Student: The target is Activator of Hsp90 ATPase homolog 1-like protein.

Target sequence: MEIPNITRHLQVPVPPDQAYTKFVYEINEWWPKAYTWSGEKLLNFRIHPAVNGLCTETGPNEFRCDWGRVIYITEGESIAFLWQIGPDRTPEPDPDKASEVFLHFFKESDQKTRIDFGHRHFARHGQKGGWYREAMNNPEGWDFILDKFIQYCSA

Starting binder: MEELLKEYALDALSNGKKVVIVGVQELFEDDDGLTVFKIEYLVEDLPDKDEVYQFPLKVDSENKVKFF

A model of the two together, with the target as the first chain:
Amino acid sequence: MEIPNITRHLQVPVPPDQAYTKFVYEINEWWPKAYTWSGEKLLNFRIHPAVNGLCTETGPNEFRCDWGRVIYITEGESIAFLWQIGPDRTPEPDPDKASEVFLHFFKESDQKTRIDFGHRHFARHGQKGGWYREAMNNPEGWDFILDKFIQYCSA
Amino acid sequence: MEELLKEYALDALSNGKKVVIVGVQELFEDDDGLTVFKIEYLVEDLPDKDEVYQFPLKVDSENKVKFF
């Protein structure tokens, strides 16, 4: 059985270059701390904005885990990265076992951006891939995270 | 404690890969009183075979491993 992608369509009240900047360069400002390994002790949460750039969390005592890797990027317009977090909420350094997250930013008006969000290839996470997709598709998954991003853009 | 964490990490991480544990370090105590550790490890047969990866674990006051 094919595991369906997750897709979402967002609108945010900023121009596309600002929406892109806020998602990619300012992710540390809006990503929910409860959705990190370091929690309230989080020191930094970062996407390195270049092909092969690491998506990384840092915490106390030199803790560092990579949660993804950029696989393509067009500045101001689109980004895709491997999702290197397994079904048990643990880091997955093997890129062959990673799913993929992608975003495309489109101008809706001078002060409004439409964003197409997707998460695909859940089968790469193994036999729990379908369960993992359902968990991320629930209100406490991507909807919760992306709502924090929308709130950040609207502040 | 360290030996318990190493055994847990080997079991969790060896799913289809050869893993070598190279370190264990306490990181912090979370707001629920659980202690967070990192496990440092190598994965044989990955393209970056020299990369030391980190795997976080939570342990409660009874030394039981908890998931995030």
């Amino acid at each position: 059985m094919e595991i369906p992608n997750i897709t979402r369509h967002l609108q945010v009240p900023v121009p596309p270059d600002q929406a892109y900047t806020k998602f990619v360069y300012e992710i540390n400002e809006w990503w929910p701390k409860a959705y990190t390994w370091s929690g309230e002790k989080l020191l930094n949460f970062r996407i390195h904005p270049a092909v092969n750039g690491l998506c990384t969390e840092t915490g106390p005592n030199e803790f560092r885990c990579d949660w993804g890797r950029v696989i393509y990027i067009t500045e101001g317009e689109s980004i895709a990265f491997l999702w290197q977090i397994g079904p048990d909420r643990t880091p997955e350094p093997d890129p062959d076992k990673a799913s993929e997250v992608f975003l495309h930013f489109f101008k809706e008006s001078d002060q409004k951006t439409r964003i197409d969000f997707g998460h695909r290839h859940f089968a790469r996470h193994g036999q729990k891939g379908g369960w993992y997709r359902e968990a991320m598709n629930n209100p406490e998954g991507w909807d919760f995270i992306l709502d924090k991003f929308i709130q950040y853009c609207s502040a | 404690m360290e030996e318990l964490l190493k055994e847990y990490a080997l079991d969790a991480l060896s799913n289809g890969k050869k893993v070598v544990i190279v370190g264990v370090q306490e990181l912090f105590e979370d707001d629920d009183g659980l202690t967070v550790f990192k496990i440092e490890y190598l994965v044989e047969d990955l393209p970056d075979k020299d990369e030391v990866y980190q795997f976080p674990l939570k342990v409660d006051s009874e030394n039981k491993v908890k998931f995030f």

All structures and outcomes here are predictions, with no binding measurements behind them.

The binder's loop residue Phe67 grazes target Asp88. How would changing phenylalanine 67 to glutamate affect engagement?

Tutor: It weakens predicted engagement. Glu67 finds no steady partner, and contacts shift elsewhere, with binder Tyr41 and Glu51 losing target Pro93 and Arg64. An acid may be unwelcome so near Asp88.

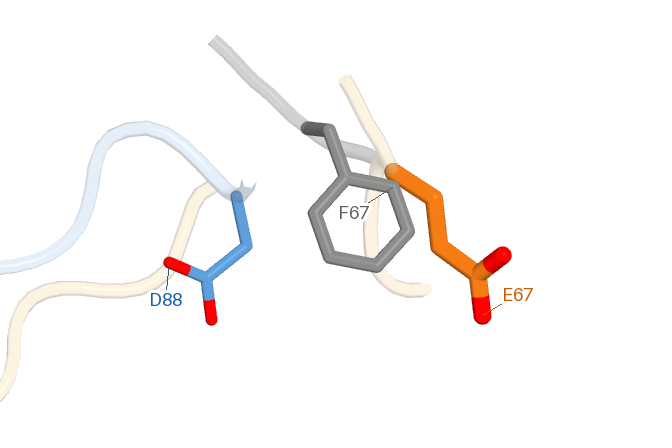
Phenylalanine 67 to glutamate beside target Asp88, with the old side chain gray, the new one orange and target residues blue. The close-ups each come from a single predicted structure, whose polar contacts are dashed; the description keeps to bonds found in a majority of the models.

Student: In the binder's third strand, Phe55 rests against target Thr90 and Pro91. Is phenylalanine 55 to methionine beneficial, detrimental or neutral?

Tutor: Strongly detrimental in the prediction, with no reliable bound arrangement emerging. This design may depend on the broad ring covering that loop.

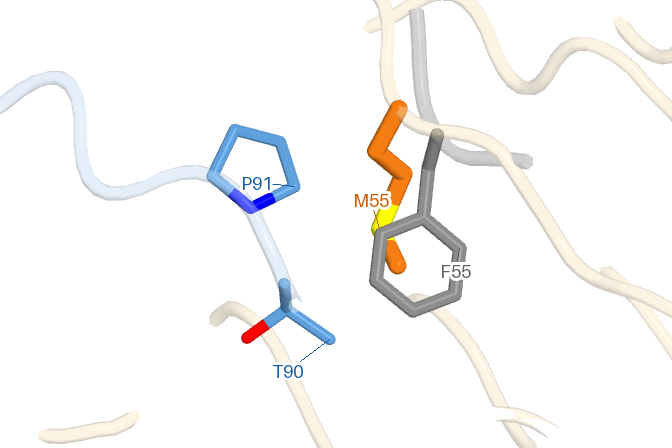
Phenylalanine 55 to methionine, with target Thr90 and Pro91.

Student: Phe28, in the binder's first strand, lies against target Ser38, Lys41 and Pro60. Does phenylalanine 28 to asparagine gain or lose affinity?

Tutor: It loses a great deal of predicted affinity, and the binder's placement becomes uncertain. A small polar amide probably cannot replace the ring against proline and lysine's hydrocarbon stem.

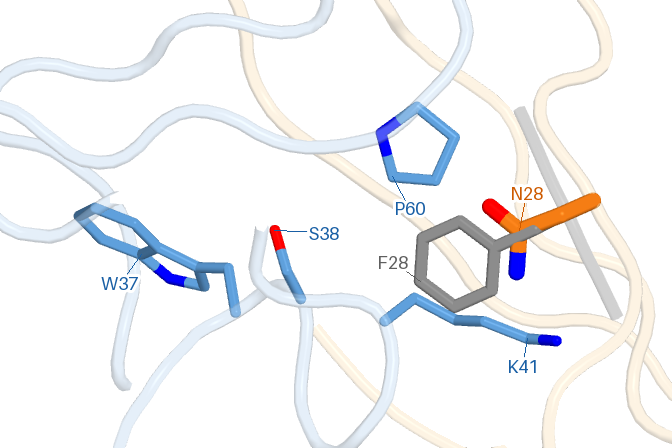
Phenylalanine 28 to asparagine, with target Trp37, Ser38, Lys41 and Pro60.

Student: Binder Glu51, in a loop, forms a salt bridge with target Arg64. Does glutamate 51 to tyrosine improve complementarity?

Tutor: Yes, predicted binding improves, and this candidate becomes the incumbent. Tyr51 lies against Arg64 and hydrogen-bonds to both it and target Asp66. A ring with a neutral hydroxyl likely suits this mixed-charge patch better than an acid.

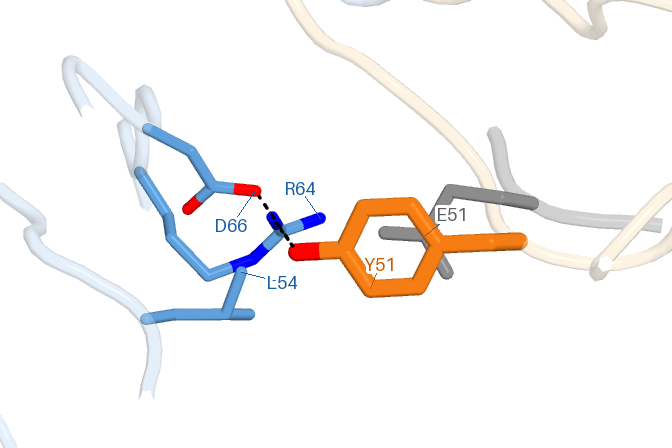
Glutamate 51 to tyrosine, with target Leu54, Arg64 and Asp66.

Student: The incumbent's loop residue Lys17 pairs with target Glu92, touches Asp94 and sits near the like-charged Lys97. Its second-strand Ile39 has no steady contact. How would lysine 17 to arginine, with isoleucine 39 to valine, affect engagement?

Tutor: They strengthen predicted engagement, and both are carried forward. Arg17 forms salt bridges with target Asp94 and Asp96, while Val39 makes no lasting contact. Arginine's broad charged tip plausibly suits this acidic loop, though the pairing prevents crediting either change.

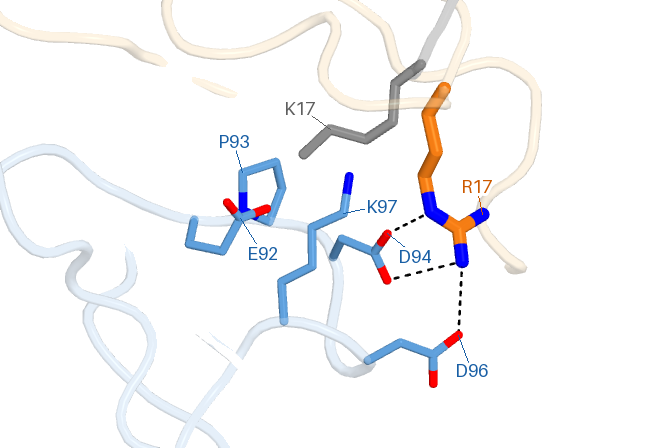
Lysine 17 to arginine, with target Glu92, Pro93, Asp94, Asp96 and Lys97.

Student: Third-strand Tyr53 of the binder leans on target Pro93. Which label fits tyrosine 53 to arginine?

Tutor: Beneficial, by prediction, so it joins the incumbent. Arg53 still leans on Pro93. Binder Leu46 gains target Pro95, while binder Lys38 loses a hydrogen bond to target Glu62's backbone. Positive charge may help near the acidic loop, but no new salt bridge confirms that.

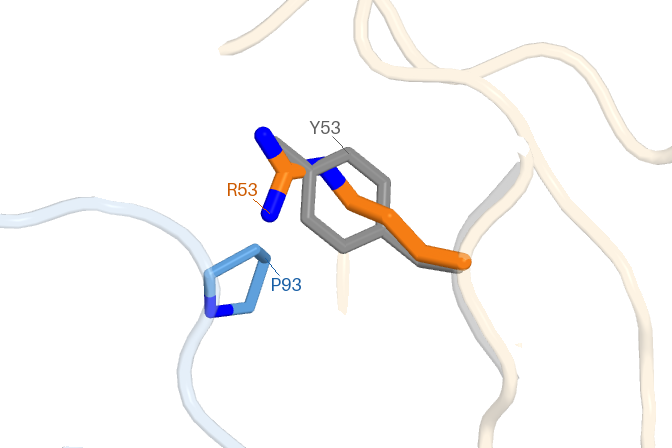
Tyrosine 53 to arginine, with target Pro93.

Student: In the binder's first strand, Glu26 brushes target Asn61, while Leu27 makes a backbone hydrogen bond to Asn61 and touches Phe63. What happens to affinity with glutamate 26 to serine and leucine 27 to asparagine?

Tutor: Predicted affinity falls. Asn27 keeps both interactions, but Ser26 has no steady partner. Among other shifts, binder Phe28 loses target Lys41 and binder Phe68 loses target Trp37. Asparagine may suit Phe63's ring less well, though either change could be responsible.

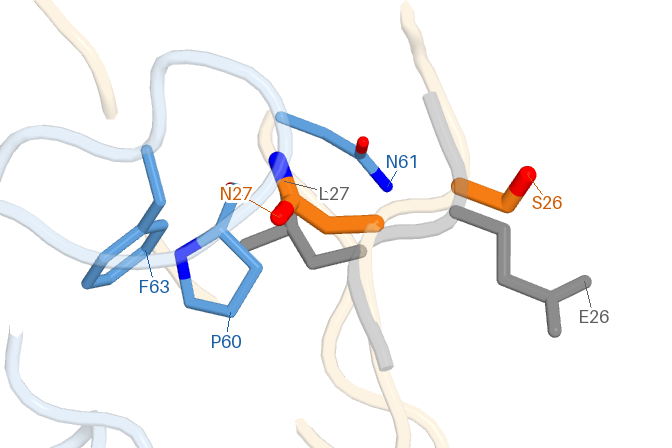
Glutamate 26 to serine and leucine 27 to asparagine, with target Pro60, Asn61 and Phe63.

Student: Binder loop residues Glu44 and Asp50 have no steady target contact. Do glutamate 44 to leucine and aspartate 50 to asparagine improve complementarity?

Tutor: No, predicted binding is about the same, and the incumbent stays. Neither replacement engages the target, which probably explains why removing these charges matters little.

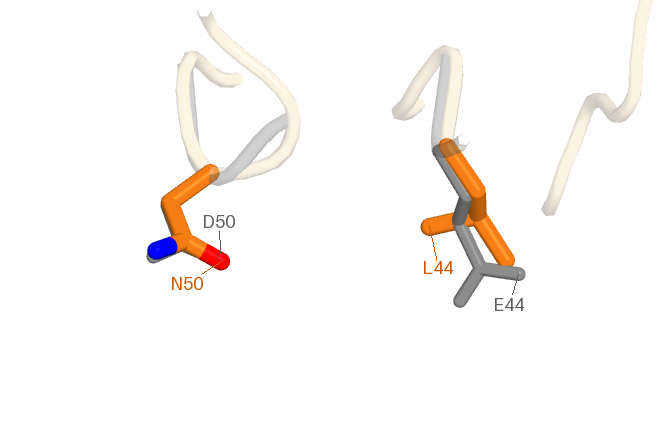
Glutamate 44 to leucine and aspartate 50 to asparagine, with no target residue close enough to draw.

Student: Ser61, in a binder loop, also lacks a steady partner. How would serine 61 to lysine alter engagement?

Tutor: It leaves modelled engagement essentially unchanged and is not kept. Lys61 seems too distant for its charge to help.

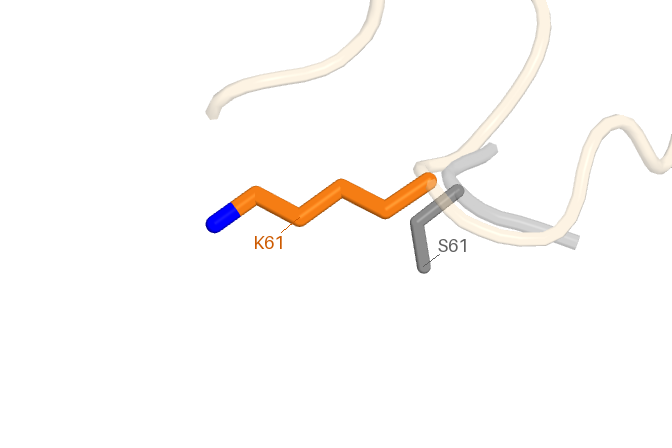
Serine 61 to lysine, with no target residue close enough to draw.

Student: Binder Phe55 still covers target Thr90 and Pro91, while its strand neighbor Leu57 has no steady contact. How would you label phenylalanine 55 to methionine with leucine 57 to isoleucine?

Tutor: Neutral in the prediction, so neither is adopted. Met55 keeps both contacts, Ile57 adds none, and binder Val52 gains a backbone hydrogen bond to target Arg64. Methionine's earlier cost therefore depends on context: either Ile57 or the changes already retained may compensate.

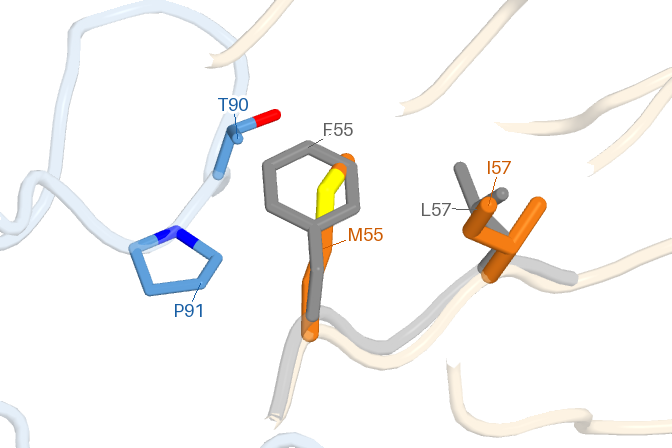
Phenylalanine 55 to methionine and leucine 57 to isoleucine, with target Thr90 and Pro91.

Student: Neither Ala12, in the binder's helix, nor its Glu44 steadily touches the target. Do alanine 12 to lysine and glutamate 44 to leucine gain or lose affinity?

Tutor: Neither; predicted affinity barely moves, and the incumbent stands. Lys12 forms a salt bridge with target Asp88, while Leu44 remains unengaged. An exposed ion pair may only repay the cost of displacing water.

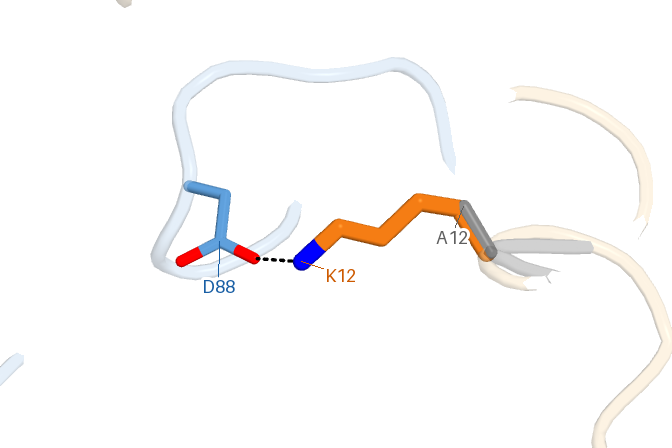
Alanine 12 to lysine, with target Asp88.

Student: Binder Glu26 only skims target Asn61. Does glutamate 26 to aspartate improve the fit?

Tutor: No, predicted binding worsens. Asp26 skims Asn61 too, and binder Asp31 picks up target Glu40, so the contacts offer no clear explanation. Aspartate and the earlier serine may both support the strand less well than glutamate.

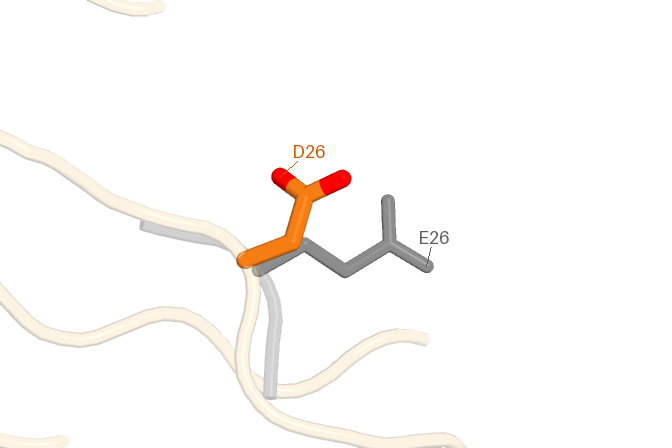
Glutamate 26 to aspartate, with no target residue close enough to draw.

Student: The binder's first-strand Glu29 grazes target Lys41, and its third-strand Pro56 nestles against target Trp37, Phe63 and Pro91. How would glutamate 29 to tyrosine and proline 56 to leucine affect engagement?

Tutor: They sharply weaken predicted engagement. Tyr29 still only grazes Lys41, while Leu56 keeps the aromatic contacts but loses Pro91. Among wider shifts, binder Arg17 loses its salt bridge with target Asp96. Leucine may fit this hollow poorly, although its effect is not isolated.

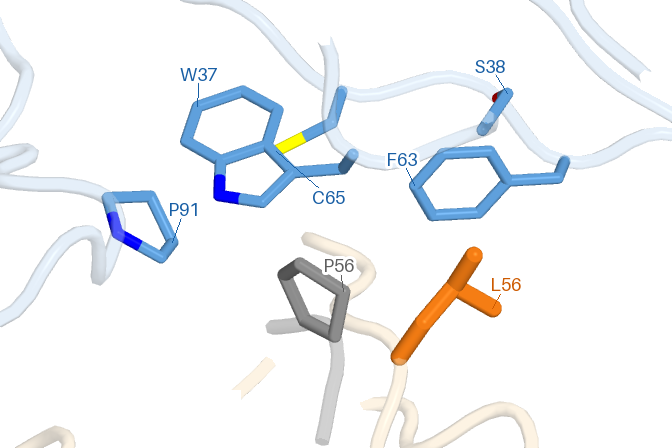
Proline 56 to leucine, with target Trp37, Ser38, Phe63, Cys65 and Pro91.

Student: Binder Phe68, at the chain's end, touches target Trp37 and makes a backbone hydrogen bond to Arg89. With Pro56 in that same hollow, which label fits proline 56 to valine plus phenylalanine 68 to tryptophan?

Tutor: Heavily detrimental, as modelled. Val56 also keeps Trp37 and Phe63 but loses Pro91. Trp68 lies against Arg89, giving up Trp37 and the hydrogen bond. Both candidates lacking Pro56 fare badly, suggesting its compact, rigid ring matters, but each carries another change.

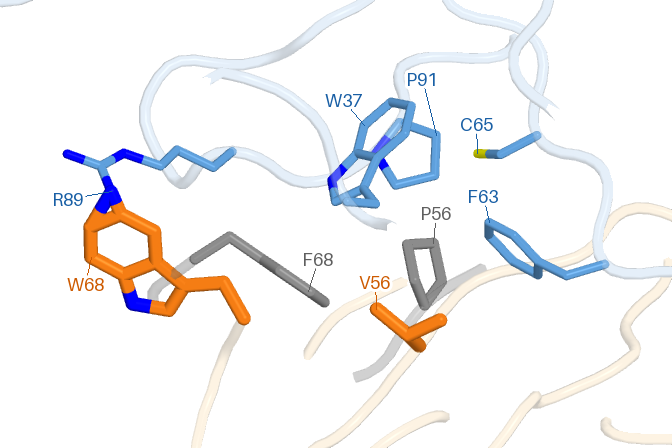
Proline 56 to valine and phenylalanine 68 to tryptophan, with target Trp37, Phe63, Cys65, Arg89 and Pro91.

Student: Binder Ala12 has no steady partner. Does alanine 12 to lysine alone gain or lose affinity?

Tutor: Predicted affinity is about level, so alanine stays. The salt bridge with target Asp88 returns, again without apparent benefit.

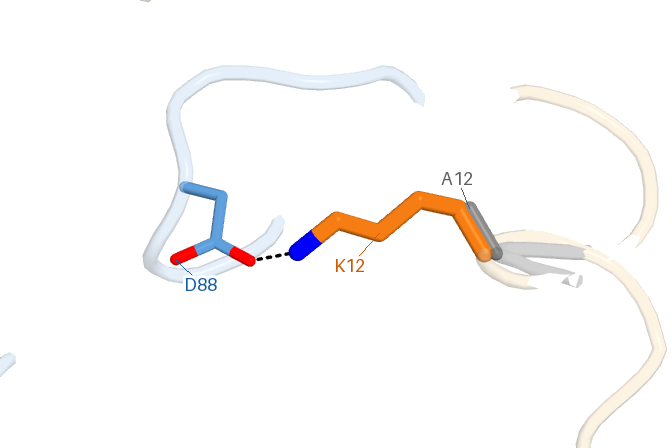
Alanine 12 to lysine on its own, with target Asp88.

Student: Binder Glu44 sits clear of the target. Does glutamate 44 to leucine alone improve complementarity?

Tutor: No, predicted binding is essentially unchanged, and glutamate stays. Binder Asp31 picks up target Glu40, but Leu44 apparently has no target surface to cover.

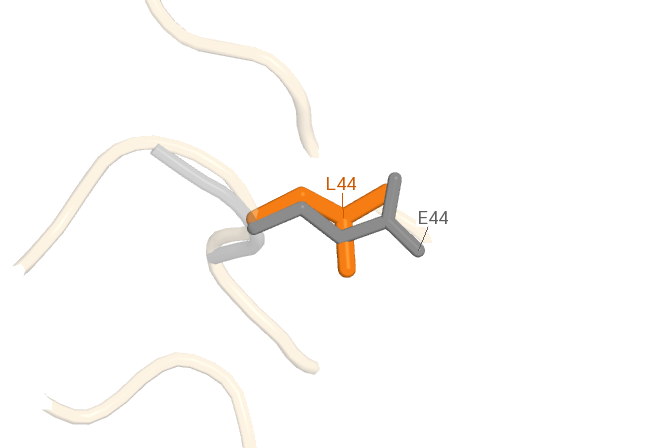
Glutamate 44 to leucine, with no target residue close enough to draw.

Student: Which design is best overall?

Tutor: The incumbent, carrying lysine 17 to arginine, isoleucine 39 to valine, glutamate 51 to tyrosine and tyrosine 53 to arginine. It is predicted to bind far better than the start, with a confidently modelled interface.

Final binder: MEELLKEYALDALSNGRKVVIVGVQELFEDDDGLTVFKVEYLVEDLPDKDYVRQFPLKVDSENKVKFF

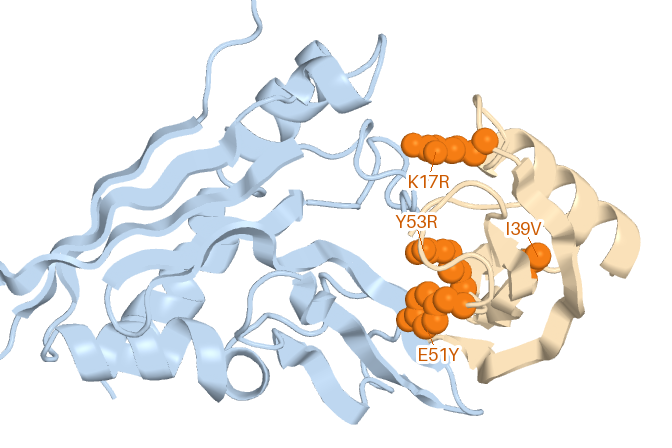
The final complex, with the target pale blue, the binder pale orange and the changed side chains as orange spheres.

Student: What does this target want from a binder?

Tutor: The predictions favor a nonpolar center: binder Phe28 against target Ser38, Lys41 and Pro60; Pro56 against target Trp37, Phe63 and Pro91; and Phe68 against target Trp37. Binder position 55 covers target Thr90 and Pro91, with phenylalanine safer than methionine. Binder Leu27 and Gln54 add hydrogen bonds to the target's backbone at Asn61, Glu62 and Arg64.

Around that center, they favor a hydrogen-bonding aromatic at binder position 51, facing target Arg64 and Asp66, and arginine at 53, on target Pro93. Arginine at 17 reaches target Asp94 and Asp96, although its apparent benefit is inseparable from binder Val39.

They argue against a small polar residue at binder position 28, an acid at 67, shortening Glu26 and, less certainly, replacing Pro56. Changes away from the interface at 44, 50 and 61, or an extra salt bridge from 12, bring no predicted gain.